The target is the C-terminal domain of a family 28 glycosyltransferase from Bacillota. Its binding site comprises a strand with an exposed edge, neighbouring helices, and the loops around them.

Target sequence: MIFVTVGTHEQQFNRLIKEVDRLKGEGFIQDEVFIQTGYSSYIPQYCEWEKIISYEKMNKLIEGSDVIITHGGPATFMGVFAKGKTPIVVPRQKNLESM

The starting design was a 76-residue minibinder: PPARAIYFRLRGGRRVFFIDFDEDDDDDEEVELAARALLTAIRLARLAQRGDERRVERLAPRFARLQRALRRRRRQ

In silico complex, binder last:
């Protein structure tokens, strides 16, 4: 299972959500996929999704997934590392440029 | 800086795989590069979690090339 989260920040991150959804729909991803879409406007067509999830549900998704894709929020990182897993990070451009 | 530098060094530690692409890129080549990077990173994360370091090392150069290509397009 693959868990994807873009967090709950007001900024859109539709590109990540669209890419994952497209890869699922085209058969390149055969796993079950759950996406936390946050405030992003794109609605997945081929993946399970919710806008906002509880901390308890997030922990269960991280525990039950062998792949976690995240925008890099600290709470998500702490949860992924605490469960001994290797996250894939797709940071927003402004976060990379704010050095 | 990205979280990779914050948490893990190899040798019994966890890895973090980064993919650089942004919201504004719409051309078909950028979409294809991002797709390849995502699929490659998924494979790398699974291999790393299983401790298959040989396959991680074999696949990592492809991932690095994909990241470099994405960064170049992003700068344009």

Its second strand paired with the target backbone at Pro87 and Val89, while its second helix lay across target Leu23, Val67 and Ile88. All structures here were predicted, and all effects on binding were computed from them, with nothing measured. Each variant was compared with its parent, the best design up to that point.

Changing phenylalanine 18 to arginine, on the binder's pairing strand, raised predicted binding. The ring had rested on target Val89, whereas arginine lay against Pro91, and binder Phe17 gained contact with target Ile88. Arginine's long aliphatic stem may suit this spot, although hydrogen bonds were lost elsewhere. This variant became the parent.

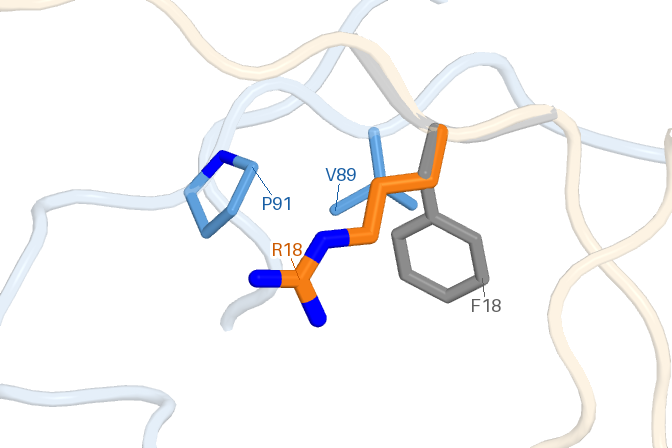
Phenylalanine 18 to arginine near target Val89 and Pro91, with the old side chain gray, the new one orange and target residues blue. Only one of the repeated predictions is pictured each time, with dashes for its possible hydrogen bonds; the text counts only contacts that most of the models share.

Next along the strand, isoleucine 19 to valine did not alter modelled binding, and the parent stayed. The shorter side chain lost target Ile88, but the backbone bond to Val89 survived, suggesting that the pairing mattered more than the extra carbon.

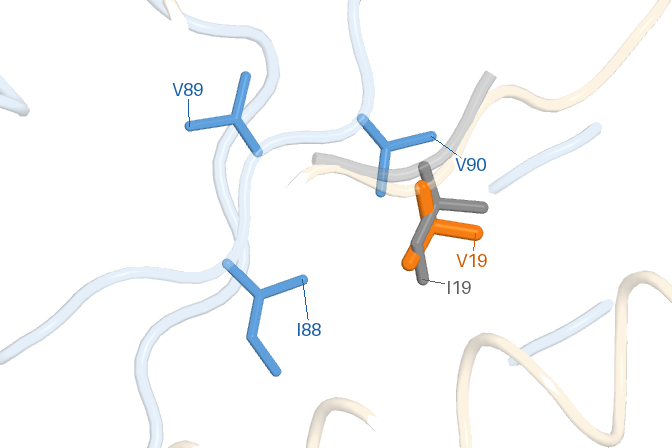
Isoleucine 19 to valine, with target Ile88, Val89 and Val90.

A variant combining arginine 14 to tyrosine, glutamate 32 to glutamine, leucine 38 to phenylalanine and alanine 45 to tryptophan had far lower predicted affinity and was dropped. No reliable binding arrangement emerged. In the parent, Leu38 and Ala45 had met target Leu23 and Ile88, so large rings may have crowded the helix interface, but no single substitution could be blamed.

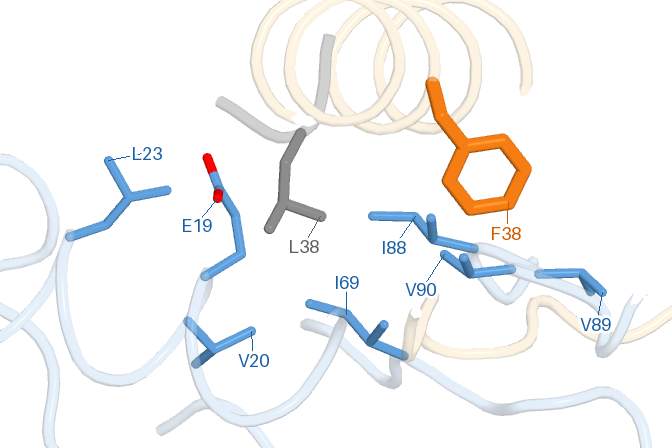
Leucine 38 to phenylalanine, overlaid on the parent's pose, with target residues including Leu23, Ile69 and Ile88.

With leucine 10 to tyrosine, on the first strand, computed binding was flat. Both side chains touched target Phe77 and Phe81, so an aromatic partner apparently offered this greasy patch no more than leucine did. Leucine stayed.

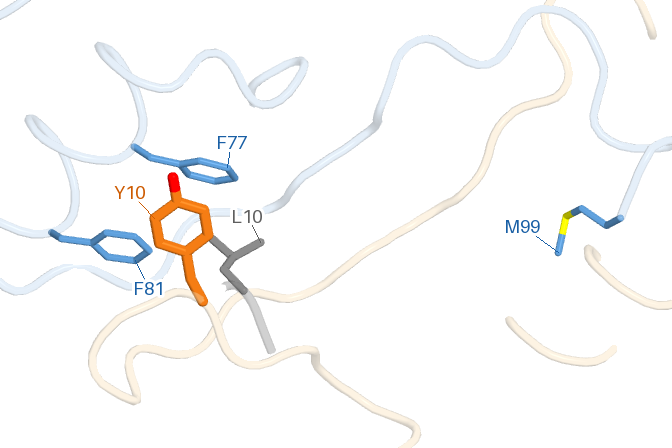
Leucine 10 to tyrosine, with target Phe77, Phe81 and Met99.

In the loop after the pairing strand, phenylalanine 21 to glutamate reduced predicted binding. The ring had nestled among target Arg15, Leu16, Glu19 and Val90, while glutamate found no lasting partner. The binder shifted and lost contacts with target Phe77 and Phe81. Phenylalanine, which was retained, probably served as a hydrophobic anchor that a carboxylate could not replace.

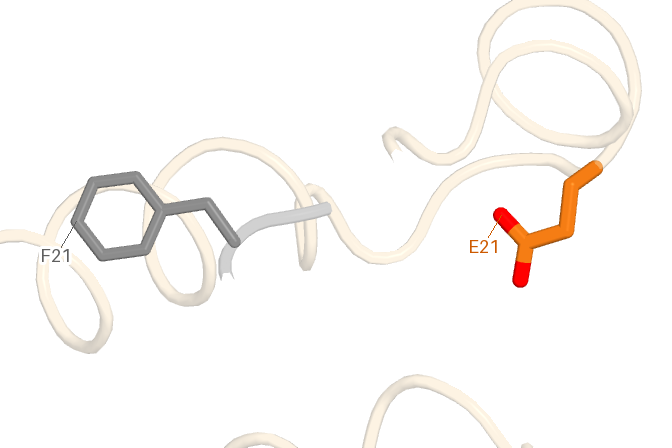
Phenylalanine 21 to glutamate, with the parent laid onto the variant's pose.

Expected affinity was higher with glutamine 49 to asparagine, on the second helix. Glutamine had simply leaned against target Asp66 and Lys85. Asparagine kept Lys85 and hydrogen-bonded to the backbone of Asp66 and Thr86, its shorter reach presumably placing the amide better. Salt bridges also formed from binder Asp25 to target Arg15 and from binder Arg50 to target Asp66. This became the parent.

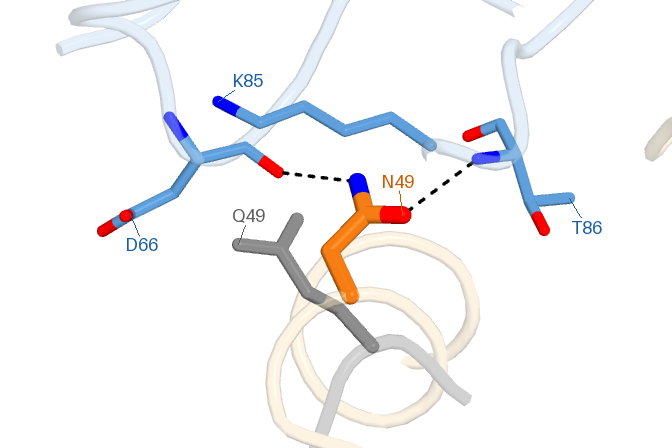
Glutamine 49 to asparagine, with target Asp66, Lys85 and Thr86.

Aspartate 25 to proline, in the binder loop, left predicted binding level and was not kept. The salt bridge to target Arg15 gave way to simple contact, while binder Asp22 gained a backbone hydrogen bond to that arginine, perhaps in compensation.

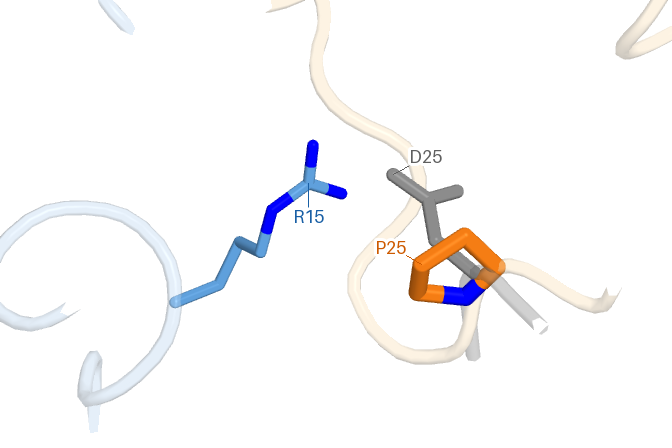
Aspartate 25 to proline, with target Arg15.

In the same loop, aspartate 22 to glutamate did not change modelled binding. Aspartate had touched target Gln93, and the longer acid only grazed Gln93 and Arg15. That contact seemed to count for little, and the parent stood.

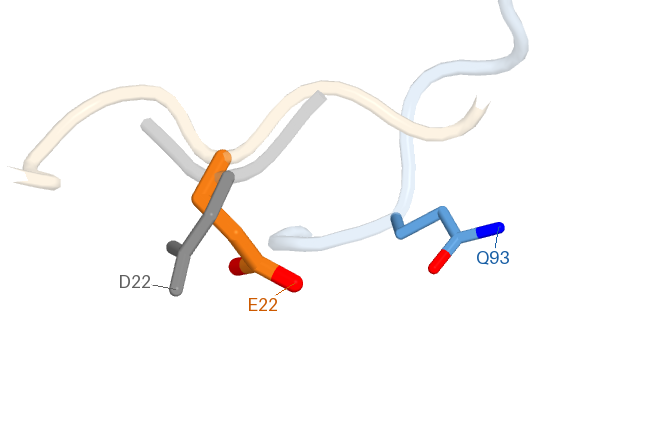
Aspartate 22 to glutamate, with target Gln93.

On the second helix, alanine 45 to asparagine gave lower predicted affinity. Asparagine kept alanine's contacts with target Val67 and Ile88 and even added hydrogen bonds to the backbone of Ile68 and Thr86, so the contacts alone did not explain the loss. Burying a larger, polar group between hydrophobic residues may have cost more than those bonds repaid. Alanine stayed.

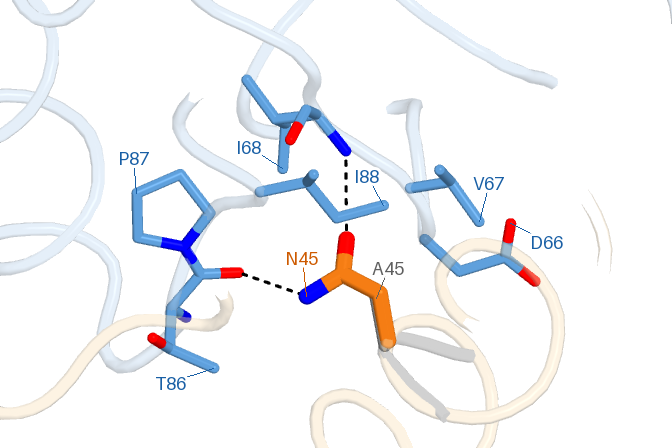
Alanine 45 to asparagine, with target residues including Val67, Ile68, Thr86 and Ile88.

Together, isoleucine 19 to arginine, glutamate 23 to isoleucine, leucine 38 to methionine and arginine 46 to leucine brought computed binding down. The binder moved, and position 19 lost both target Ile88 and its backbone bond to Val89. Position 23 left target Arg15, and position 46 exchanged a salt bridge to target Asp31 for contact with Asp66. Methionine still reached target Leu23. Disturbed strand pairing was a plausible but unisolated cause, and the set was discarded.

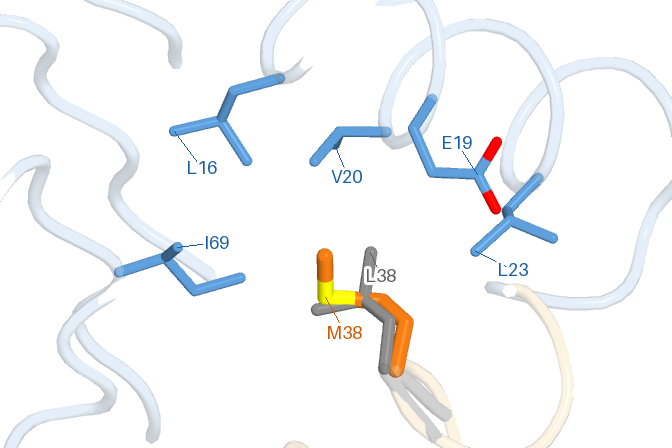
Leucine 38 to methionine, with target Leu16, Glu19, Val20, Leu23 and Ile69.

Combining arginine 14 to valine, valine 16 to alanine, arginine 18 to phenylalanine and aspartate 25 to proline did not alter predicted binding. Position 14 still met target Phe81, and alanine kept Pro87 while trading Phe81 and Val89 for Phe77. Phenylalanine spanned target Val89 and Pro91, and proline again touched Arg15 in place of the salt bridge. Gains and losses may have cancelled, and none of these was kept.

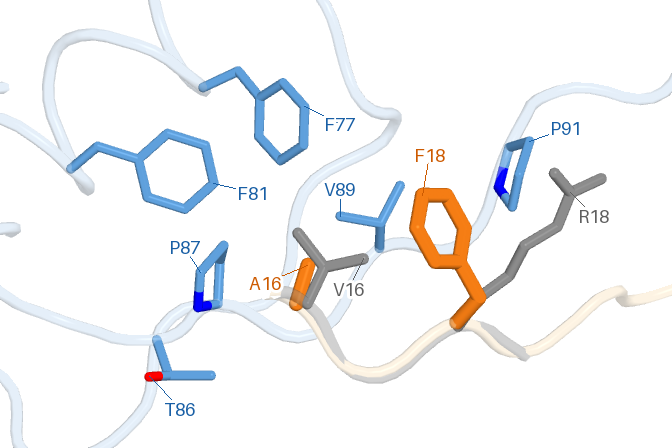
Valine 16 to alanine and arginine 18 to phenylalanine, with target residues including Phe77, Pro87, Val89 and Pro91.

Expected affinity was similar with arginine 50 to tryptophan, on the second helix. The salt bridge to target Asp66 disappeared and the ring only brushed that residue, suggesting that this ion pair was dispensable. The parent remained.

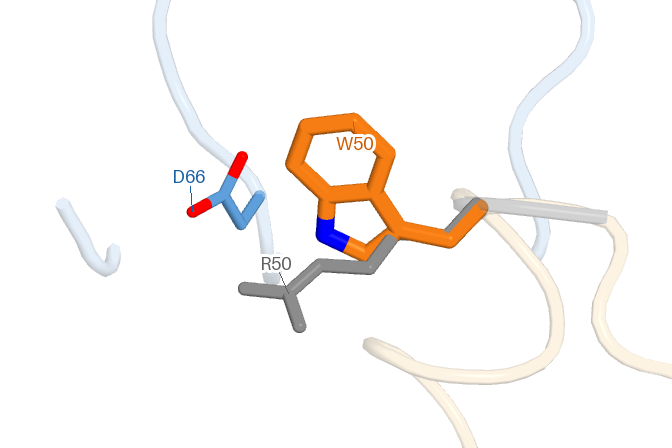
Arginine 50 to tryptophan, with target Asp66.

Back on the pairing strand, valine 16 to phenylalanine left modelled binding flat, so valine stayed. The ring kept target Pro87 and Val89 and swapped Phe81 for Phe77. Taken with the earlier alanine, this suggested room for nonpolar side chains of quite different sizes.

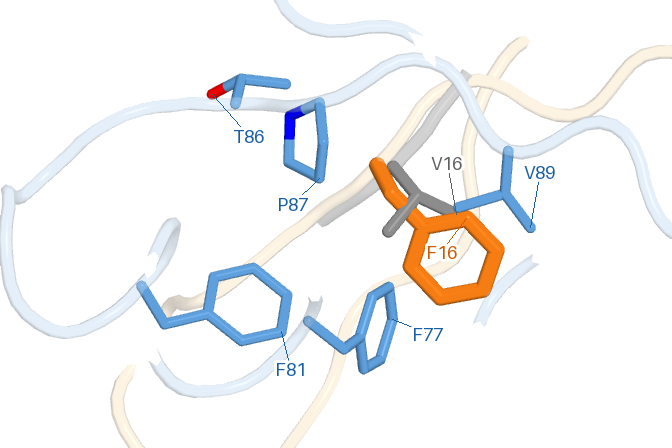
Valine 16 to phenylalanine, with target Phe77, Phe81, Thr86, Pro87 and Val89.

Made together, arginine 14 to glutamine, aspartate 22 to arginine, alanine 35 to arginine and arginine 74 to isoleucine boosted predicted binding. On the second helix, Ala35 had scarcely reached the target, whereas arginine laid its stem on target Leu23 and formed a salt bridge with Glu26. Binder Gln14 kept target Phe81, and Ile74, on the third helix, made firmer contact with target Gln93. Binder Arg22 left Gln93 and bonded through its backbone to target Arg15, as did binder Asp24, although Asp25 lost its salt bridge there. The credit could not be divided, and all four passed into the new parent.

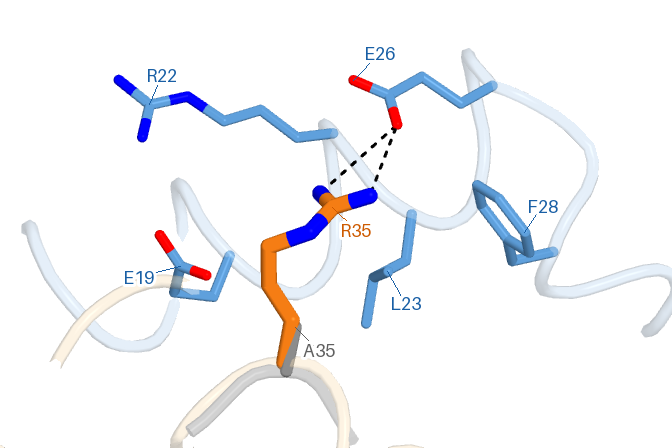
Alanine 35 to arginine, with target Glu19, Arg22, Leu23, Glu26 and Phe28.

A variant with isoleucine 19 to leucine, valine 31 to glutamate, glutamate 32 to arginine and arginine 75 to alanine had similar predicted affinity and was not adopted. Leucine, like valine before it, lost target Ile88 but preserved the backbone bond to Val89. Where Val31 had only skimmed the target, glutamate paired with target Arg22 but also approached Glu19, so attraction and repulsion may have offset each other. Positions 32 and 75 had no persistent partners before or after.

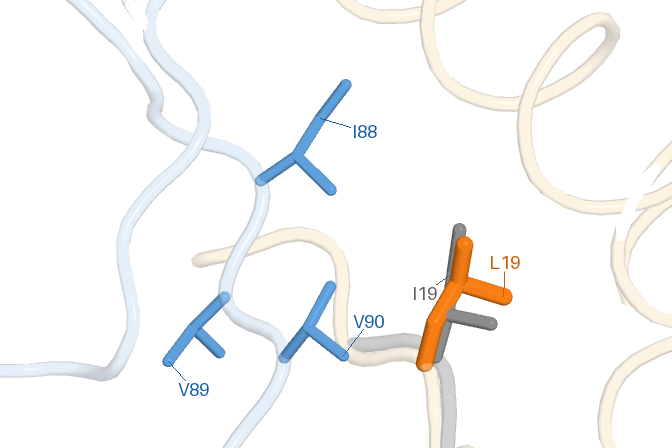
Isoleucine 19 to leucine, with target Ile88, Val89 and Val90.

Tried on this parent, aspartate 25 to proline again left computed binding level. Proline maintained contact with target Arg15 but gave up aspartate's salt bridge to target Arg22, while binder Glu23 gained hydrogen bonds to the backbone of target Asn14 and Arg15. The loop seemed able to trade one polar contact for another, and aspartate stayed.

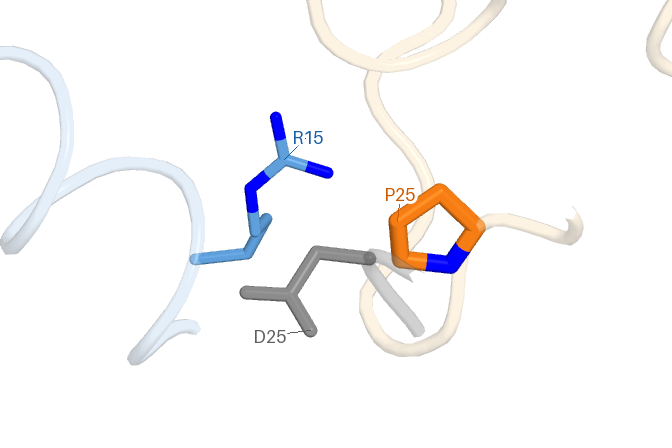
Aspartate 25 to proline beside target Arg15, with the parent laid onto the variant's pose.

The best design overall therefore carried Gln14, Arg18, Arg22, Arg35, Asn49 and Ile74. It was predicted to bind far better than the start, with a confidently modelled interface.

Final sequence: PPARAIYFRLRGGQRVFRIDFREDDDDDEEVELARRALLTAIRLARLANRGDERRVERLAPRFARLQRALRRRIRQ

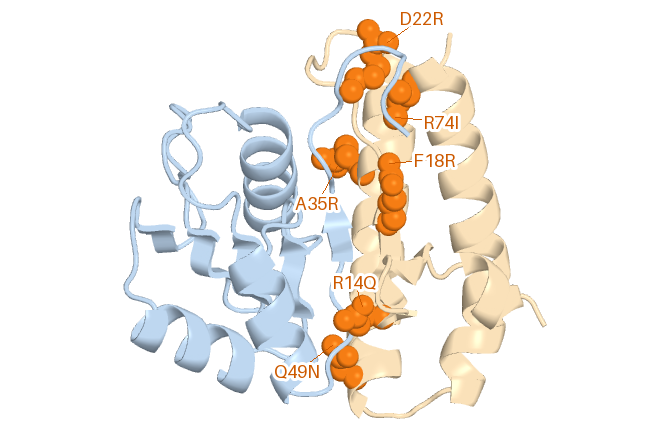
The final complex, with the target pale blue, the binder pale orange and side chains that differ from the start as orange spheres.

For this target, the predictions favored a binder that paired its backbone at positions 17 and 19 with target Pro87 and Val89 and surrounded that pairing with hydrophobic contacts. Position 19 accepted branched aliphatic residues, while 10 and 16 tolerated aliphatic or aromatic ones near target Phe77 and Phe81. Phenylalanine suited 21, beside target Leu16 and Val90, and arginine suited 18, against Pro91. Along the helix, binder Leu38, Leu39 and Ile42 covered the patch around target Leu23 and Val67, with a small alanine preferred at 45 and a short amide at 49 to reach the target backbone. Arginine at 35, facing target Glu26, had support only as part of a group, and salt bridges from 25 and 50 appeared optional. The predictions argued against an acid at 21 or a polar amide at 45 and, less certainly because they came with other substitutions, against arginine at 19 or bulky rings at 38 and 45.